# Editing a helical minibinder against a bacterial Holliday junction resolvase

A methionine on a helix of the bacterial Holliday junction resolvase marked the centre of the binding site, offering a nonpolar surface amid polar and charged neighbours.

Target sequence: MGLKSRNKGKTGEREIALIVSDLTGWTVRRKVRQLDGESDLEGVPGWCIEVKRHATATRGEVSDWWLQATMQATSEKALPVLFYRKDRDEWRAVWALGQQLGVNTAENWLRYEWAIEGSIAAWAAVAREIANLKEAA

Starting 67-residue binder: SQEEADRKLARKVFKQAYKEFKKQKKKGEGEAWIELARFLMIAWLGDKLSAKEIKELYKAFKKKAAQ

Predicted complex (target, then binder):
Amino acid sequence: MGLKSRNKGKTGEREIALIVSDLTGWTVRRKVRQLDGESDLEGVPGWCIEVKRHATATRGEVSDWWLQATMQATSEKALPVLFYRKDRDEWRAVWALGQQLGVNTAENWLRYEWAIEGSIAAWAAVAREIANLKEAA
Amino acid sequence: SQEEADRKLARKVFKQAYKEFKKQKKKGEGEAWIELARFLMIAWLGDKLSAKEIKELYKAFKKKAAQ
């Protein structure tokens, strides 16, 4: 009964790995053996990635998934991004506004109400800019 | 290494904290729980507490929430 749901999740992770690799030029792969609390993907420097592929994605569900993503990223001291997709819709990306502004105090901006939601391509542009700034340093 | 061990411990604590959030949300206590969890996140991100201290404080928060 849950097999299709688990397979949908694994397929979603592989989809994201391919899309992000294409958009960034990085070699992004689904992790073969994930430890609890680790990013779903590897090959994205500085980011902790959570991927959710489900039949539905209500505001409350996405908010909860974002909380999960921020807690996982916090443990790694990495930047959080959530990729989610519901049935018959496109992928969406959620990331924190403060990442673009360089604000380190996170009390409010780790909340979903302070997050930016957009396309994977929009997030990839942000991720590439952040990587470029770190390389210049 | 010690750094890897510390990260592993922190990962376990925050993974458990998210699971506990879902339980507390069903009881109507999700907001109170997340505020406690955010304190730990900020302390960890700011290097104010070690992974061991984070775990000990999390256990205390969880024990209090079970009351």

The binder laid two helices against the site, with its Phe14, Ala17, Tyr18 and Met41 surrounding that methionine, target Met71. Each step edited the current lead, the best design up to that point. All structures and shifts in binding came from computation, not experiment.

## Step 1: R11Q/F21L/L45F

With R11Q/F21L/L45F, predicted affinity fell sharply. Binder Arg11 had formed a salt bridge with target Glu76, while binder Phe21 and Leu45 had rested against the target's Leu67 and Thr74, respectively. The variant could not be placed reliably, and no single edit could be blamed.

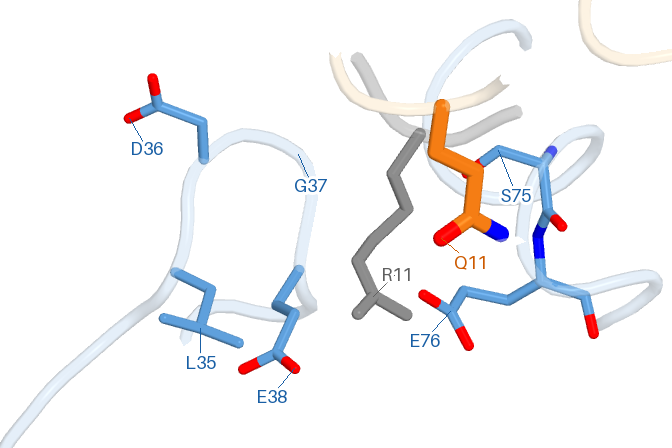
R11Q overlaid on the earlier complex near target Glu38, Ser75 and Glu76, with the old side chain gray, the new one orange and target residues blue. Each close-up shows one of several predicted models, with close polar atoms joined by dashes; some don't hold up in repeat predictions, and the text doesn't count them.

## Step 2: D6N/Q24E/R38K

D6N/Q24E/R38K was predicted to diminish binding greatly. Of these binder residues, only Arg38 had made steady contact, lying against target Arg111 despite their shared charge. No dependable arrangement emerged, and the old contacts did not explain so large a loss.

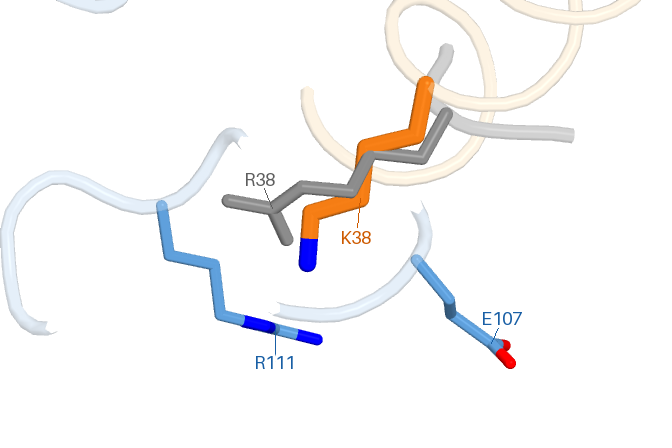
R38K superimposed on the earlier complex beside target Glu107 and Arg111.

## Step 3: W44Y/L45R

W44Y/L45R improved the modelled interface and became the current lead. Binder Tyr44 stayed against target Thr74 and Lys77, though without tryptophan's hydrogen bonds in this model. Where leucine had only packed, binder Arg45 hydrogen-bonded to the target's Thr74 and Ala78 backbone and reached its Trp109. Arginine's length and polar tip may have suited this spot, but the step did not separate the edits.

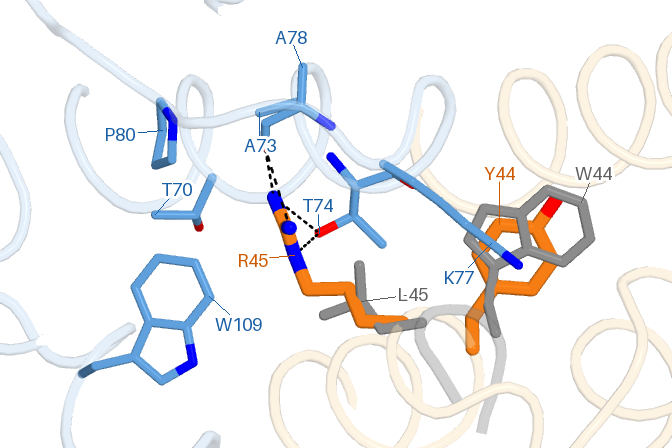
W44Y/L45R with target Thr74, Lys77, Ala78 and Trp109.

## Step 4: D47Q

Predicted affinity fell with D47Q. Asp47, in a binder loop, had paired with target Lys77, whereas the longer, neutral glutamine found no steady partner. Losing that salt bridge without a replacement probably accounted for the decline.

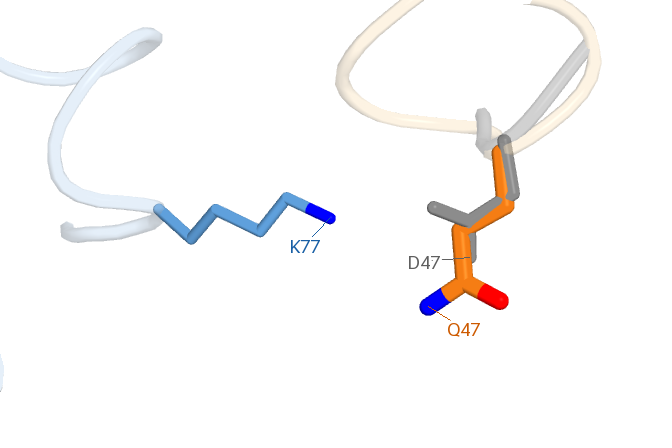
D47Q beside target Lys77.

## Step 5: Y18I

After Y18I, the modelled interface deteriorated severely. Binder Tyr18 had covered target Leu67, Gln68 and Met71 and hydrogen-bonded to the backbone of target Asp64. The variant's placement was uncertain, but a shorter side chain lacking both ring and hydroxyl presumably could not do both jobs.

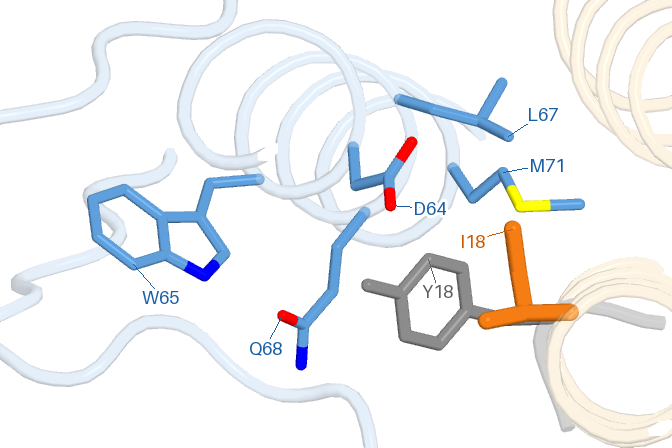
Y18I overlaid on the earlier complex near target Asp64, Leu67, Gln68 and Met71.

## Step 6: F39E

F39E was predicted to boost binding and was carried forward. Neither phenylalanine nor glutamate at binder position 39 touched the target consistently, so the contacts left the gain unexplained.

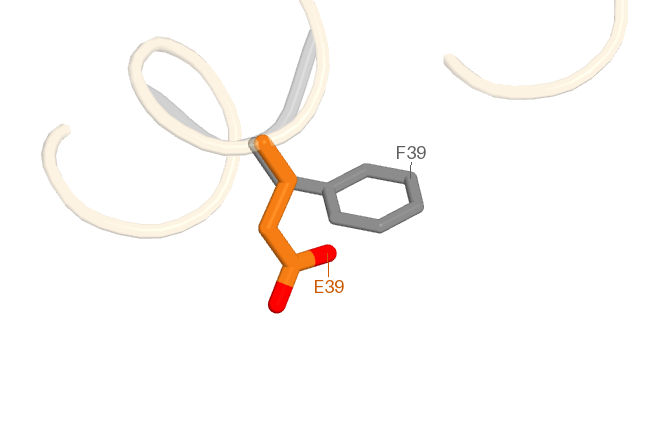
F39E, with no target residue near enough to be drawn.

## Step 7: E35Y/R38H

Predicted affinity fell steeply with E35Y/R38H. Binder Glu35 had formed a salt bridge with target Arg111, which tyrosine only grazed, and binder position 38 exchanged that arginine for target Leu110. Relief from the like-charge pairing apparently did not compensate for the lost contacts.

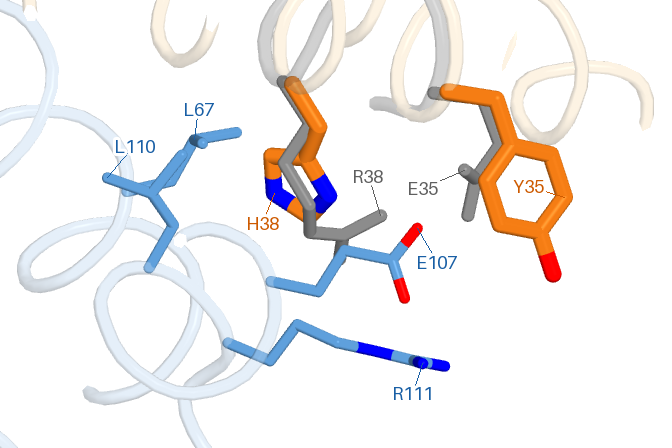
E35Y/R38H with target Leu110 and Arg111.

## Step 8: K25H/R38I/Y44T

K25H/R38I/Y44T made the modelled interface deteriorate greatly. The edits removed a lysine paired with target Asp64, an arginine lying against target Arg111 and a ring spanning target Thr74, Ser75 and Lys77. Any of these might have mattered, and no trustworthy placement was obtained.

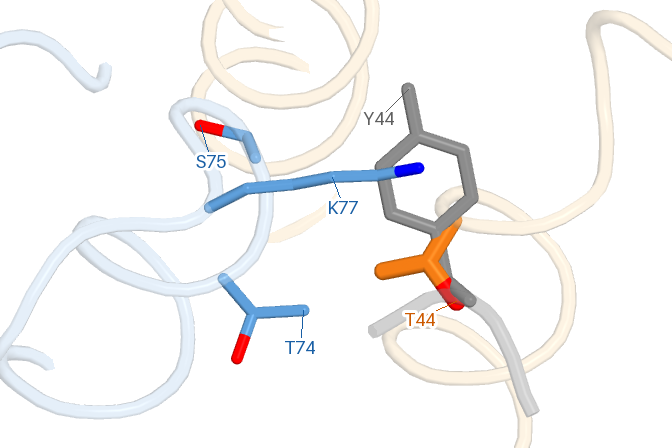
Y44T superimposed on the earlier complex beside target Thr74, Ser75 and Lys77.

## Step 9: R7K/F21Y/D47N

With R7K/F21Y/D47N, predicted affinity rose, and all three edits entered the current lead. Binder Tyr21 preserved the ring's packing on target Asp64 and Leu67 and added a hydrogen bond to the aspartate. Binder Asn47 held target Lys77 through a hydrogen bond instead of a salt bridge, while binder Lys7, like the arginine before it, only brushed the target. The added hydroxyl was a plausible contributor, although it was not tested alone.

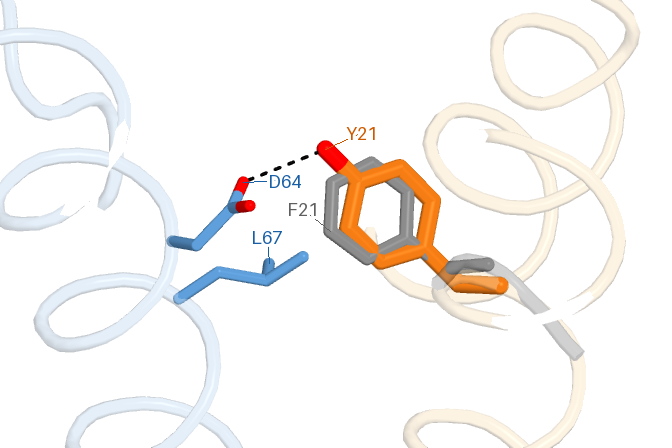
F21Y beside target Asp64 and Leu67.

## Step 10: F14L/K25Y

F14L/K25Y was predicted to diminish binding substantially. Binder Phe14 had covered target Met71, Thr74 and Ser75, and binder Lys25 had paired with target Asp64. The new contacts were uncertain, but losing aromatic surface, positive charge or both was a likely cause.

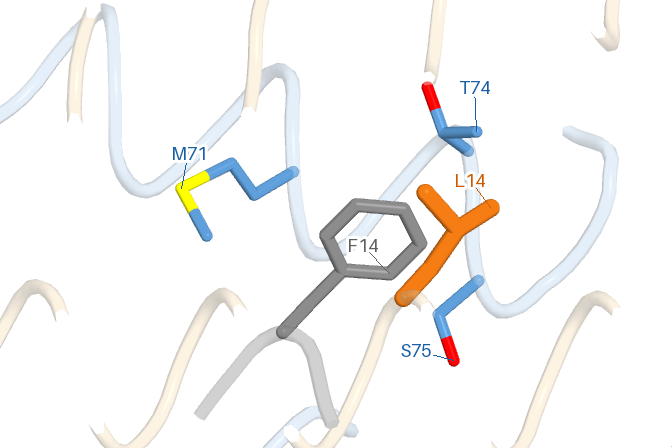
F14L with target Met71, Thr74 and Ser75.

## Step 11: Y21F/Y44W/R45L

The modelled interface deteriorated sharply under Y21F/Y44W/R45L, which restored three starting residues. The binder sat differently, with its Trp44 against target Trp66, Leu67, Leu110 and Arg111. Binder positions 21 and 45 lost their hydrogen bonds and all steady contact, suggesting that those bonds had helped to orient the helices.

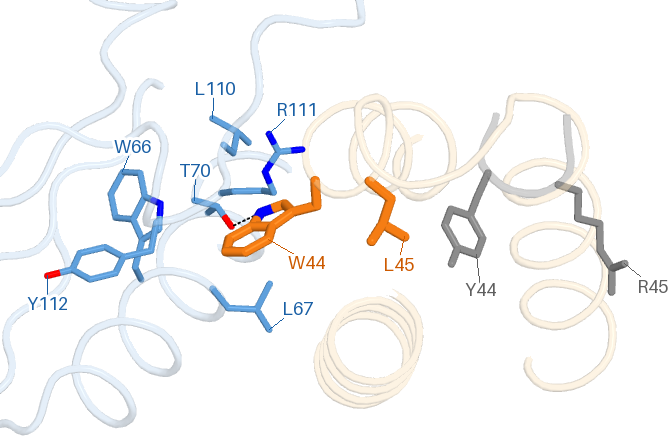
Y44W/R45L near target Trp66, Leu67, Thr70 and Leu110, with the old binder overlaid on the new arrangement.

## Step 12: K7H/Y18I

K7H/Y18I brought a large fall in predicted affinity. Binder His7 made fuller contact with target Ser75 and Glu76 than lysine had. Binder Ile18 retained target Gln68 and Met71 but lost target Leu67 and the backbone hydrogen bond. Given step 5, Y18I was the likelier cause.

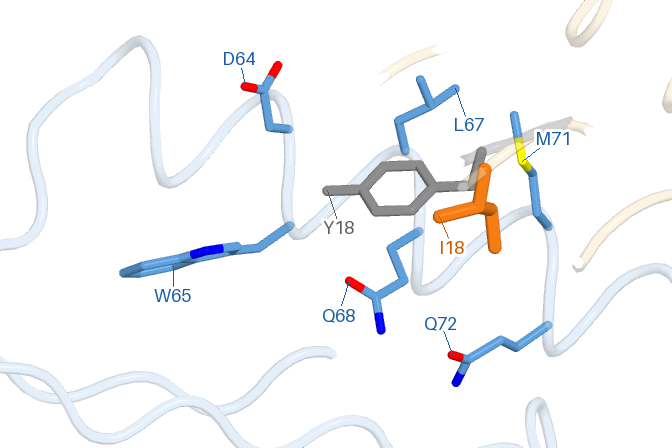
Y18I among target Asp64, Leu67, Gln68 and Met71.

## Step 13: R45L

R45L alone was predicted to diminish binding. The hydrogen bonds to target Thr74 and Ala78 vanished, leucine made no lasting contact, and the binder shifted. This supported a contribution from binder Arg45 to the gain in step 3.

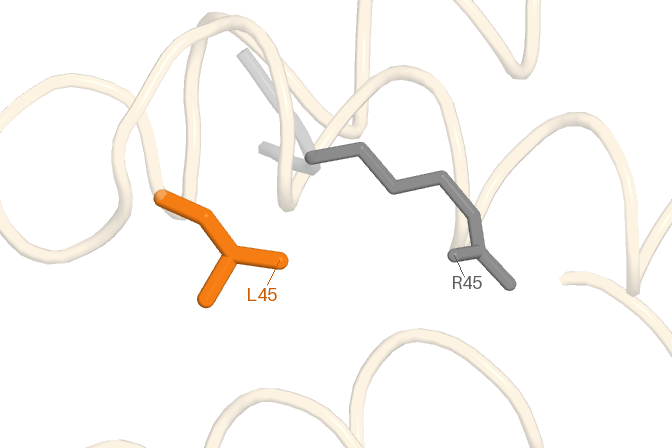
R45L with the old binder overlaid on the new arrangement and no target residue close enough to show.

## Step 14: Y18S/N47D

Predicted affinity fell heavily after Y18S/N47D. Binder Asp47 regained its salt bridge with target Lys77, but binder Ser18 merely skimmed target Gln68 and Met71. Serine's hydroxyl apparently could not reach the backbone of target Asp64 as tyrosine's had.

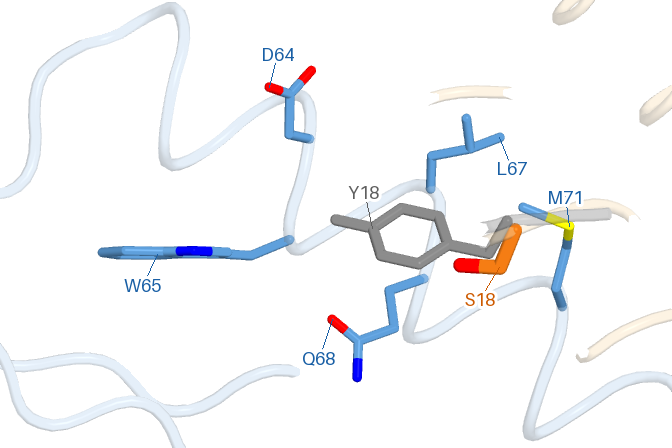
Y18S with target Asp64, Leu67, Gln68 and Met71.

## Step 15: K7E/R11K/Q24A

K7E/R11K/Q24A left predicted affinity essentially unchanged and was not adopted. Binder Lys11 kept arginine's salt bridge with target Glu76 but not the one with target Asp40. Binder Glu7 brought a like charge near target Glu76, and binder position 24 remained out of contact. Either basic side chain therefore seemed acceptable at binder position 11.

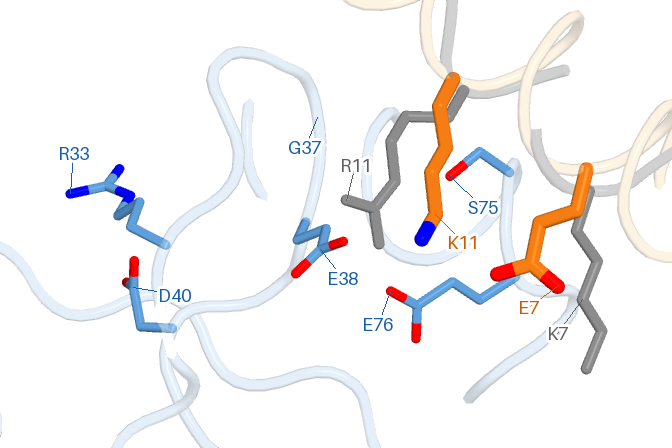
K7E/R11K near target Arg33, Asp40, Ser75 and Glu76.

## Step 16: Y44L

With Y44L, the modelled interface deteriorated markedly. In the current lead, binder Tyr44 lay across target Thr74, Ser75 and Lys77, with a backbone hydrogen bond to the lysine. Leucine touched only the threonine, implying that this surface favored a broad ring over hydrophobicity alone.

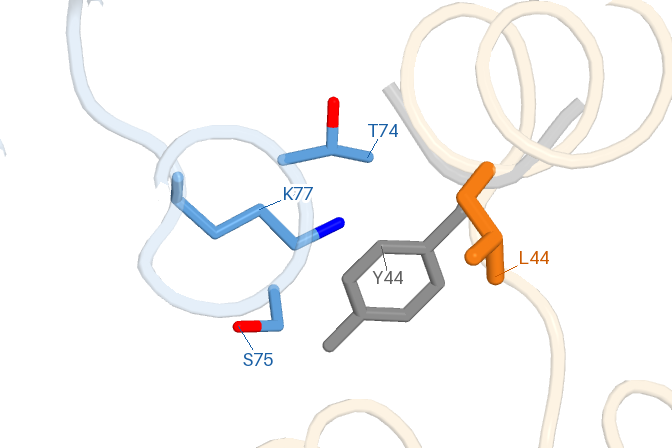
Y44L beside target Thr74, Ser75 and Lys77.

## Step 17: R11Y/M41T

R11Y/M41T was predicted to diminish binding. Binder position 11 traded salt bridges with target Asp40 and Glu76 for packing against target Asp36, Gly37 and Gln72. Binder Thr41, shorter than methionine, no longer reached target Thr70 or Met71. Either loss could have been responsible.

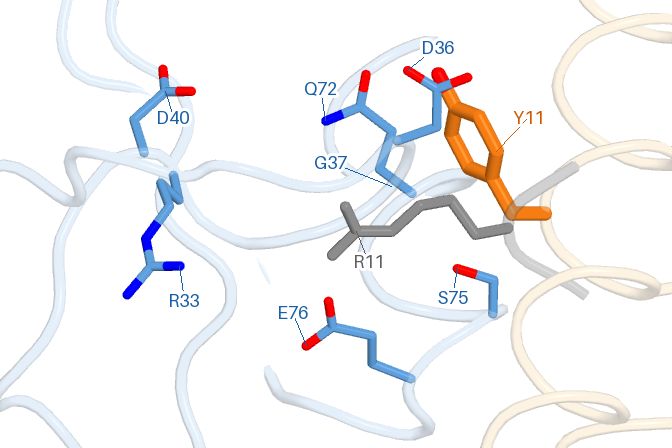
R11Y among target Asp36, Gly37, Asp40, Gln72 and Glu76.

## The design carrying R7K/F21Y/F39E/W44Y/L45R/D47N

The best design combined steps 3, 6 and 9, and its predicted affinity was far above that of the starting binder. Its interface was modelled with confidence.

Final sequence: SQEEADKKLARKVFKQAYKEYKKQKKKGEGEAWIELARELMIAYRGNKLSAKEIKELYKAFKKKAAQ

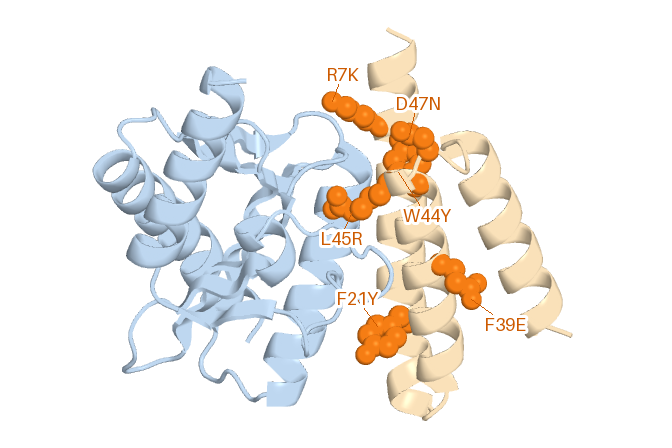
The final complex, with the target pale blue, the binder pale orange and side chains that differ from the start as orange spheres.

The predictions favored a binder that surrounded target Met71 with large side chains: Phe14, Met41 and, most clearly, Tyr18, which combined packing with a hydrogen bond. Around target Thr74 and Lys77, they favored binder Tyr44, a long hydrogen-bonding Arg45 and a short Asp or Asn at position 47. Evidence from combined edits was less direct, but supported a basic binder residue 11 near target Glu76, binder Tyr21 and Lys25 at target Asp64, and binder Glu35 and Arg38 beside target Arg111. Binder Glu39 was preferred to phenylalanine for no evident reason. In these models, the edits to avoid were those that replaced the binder's interface rings with smaller side chains, put leucine at position 45 or removed a salt bridge without supplying another polar contact.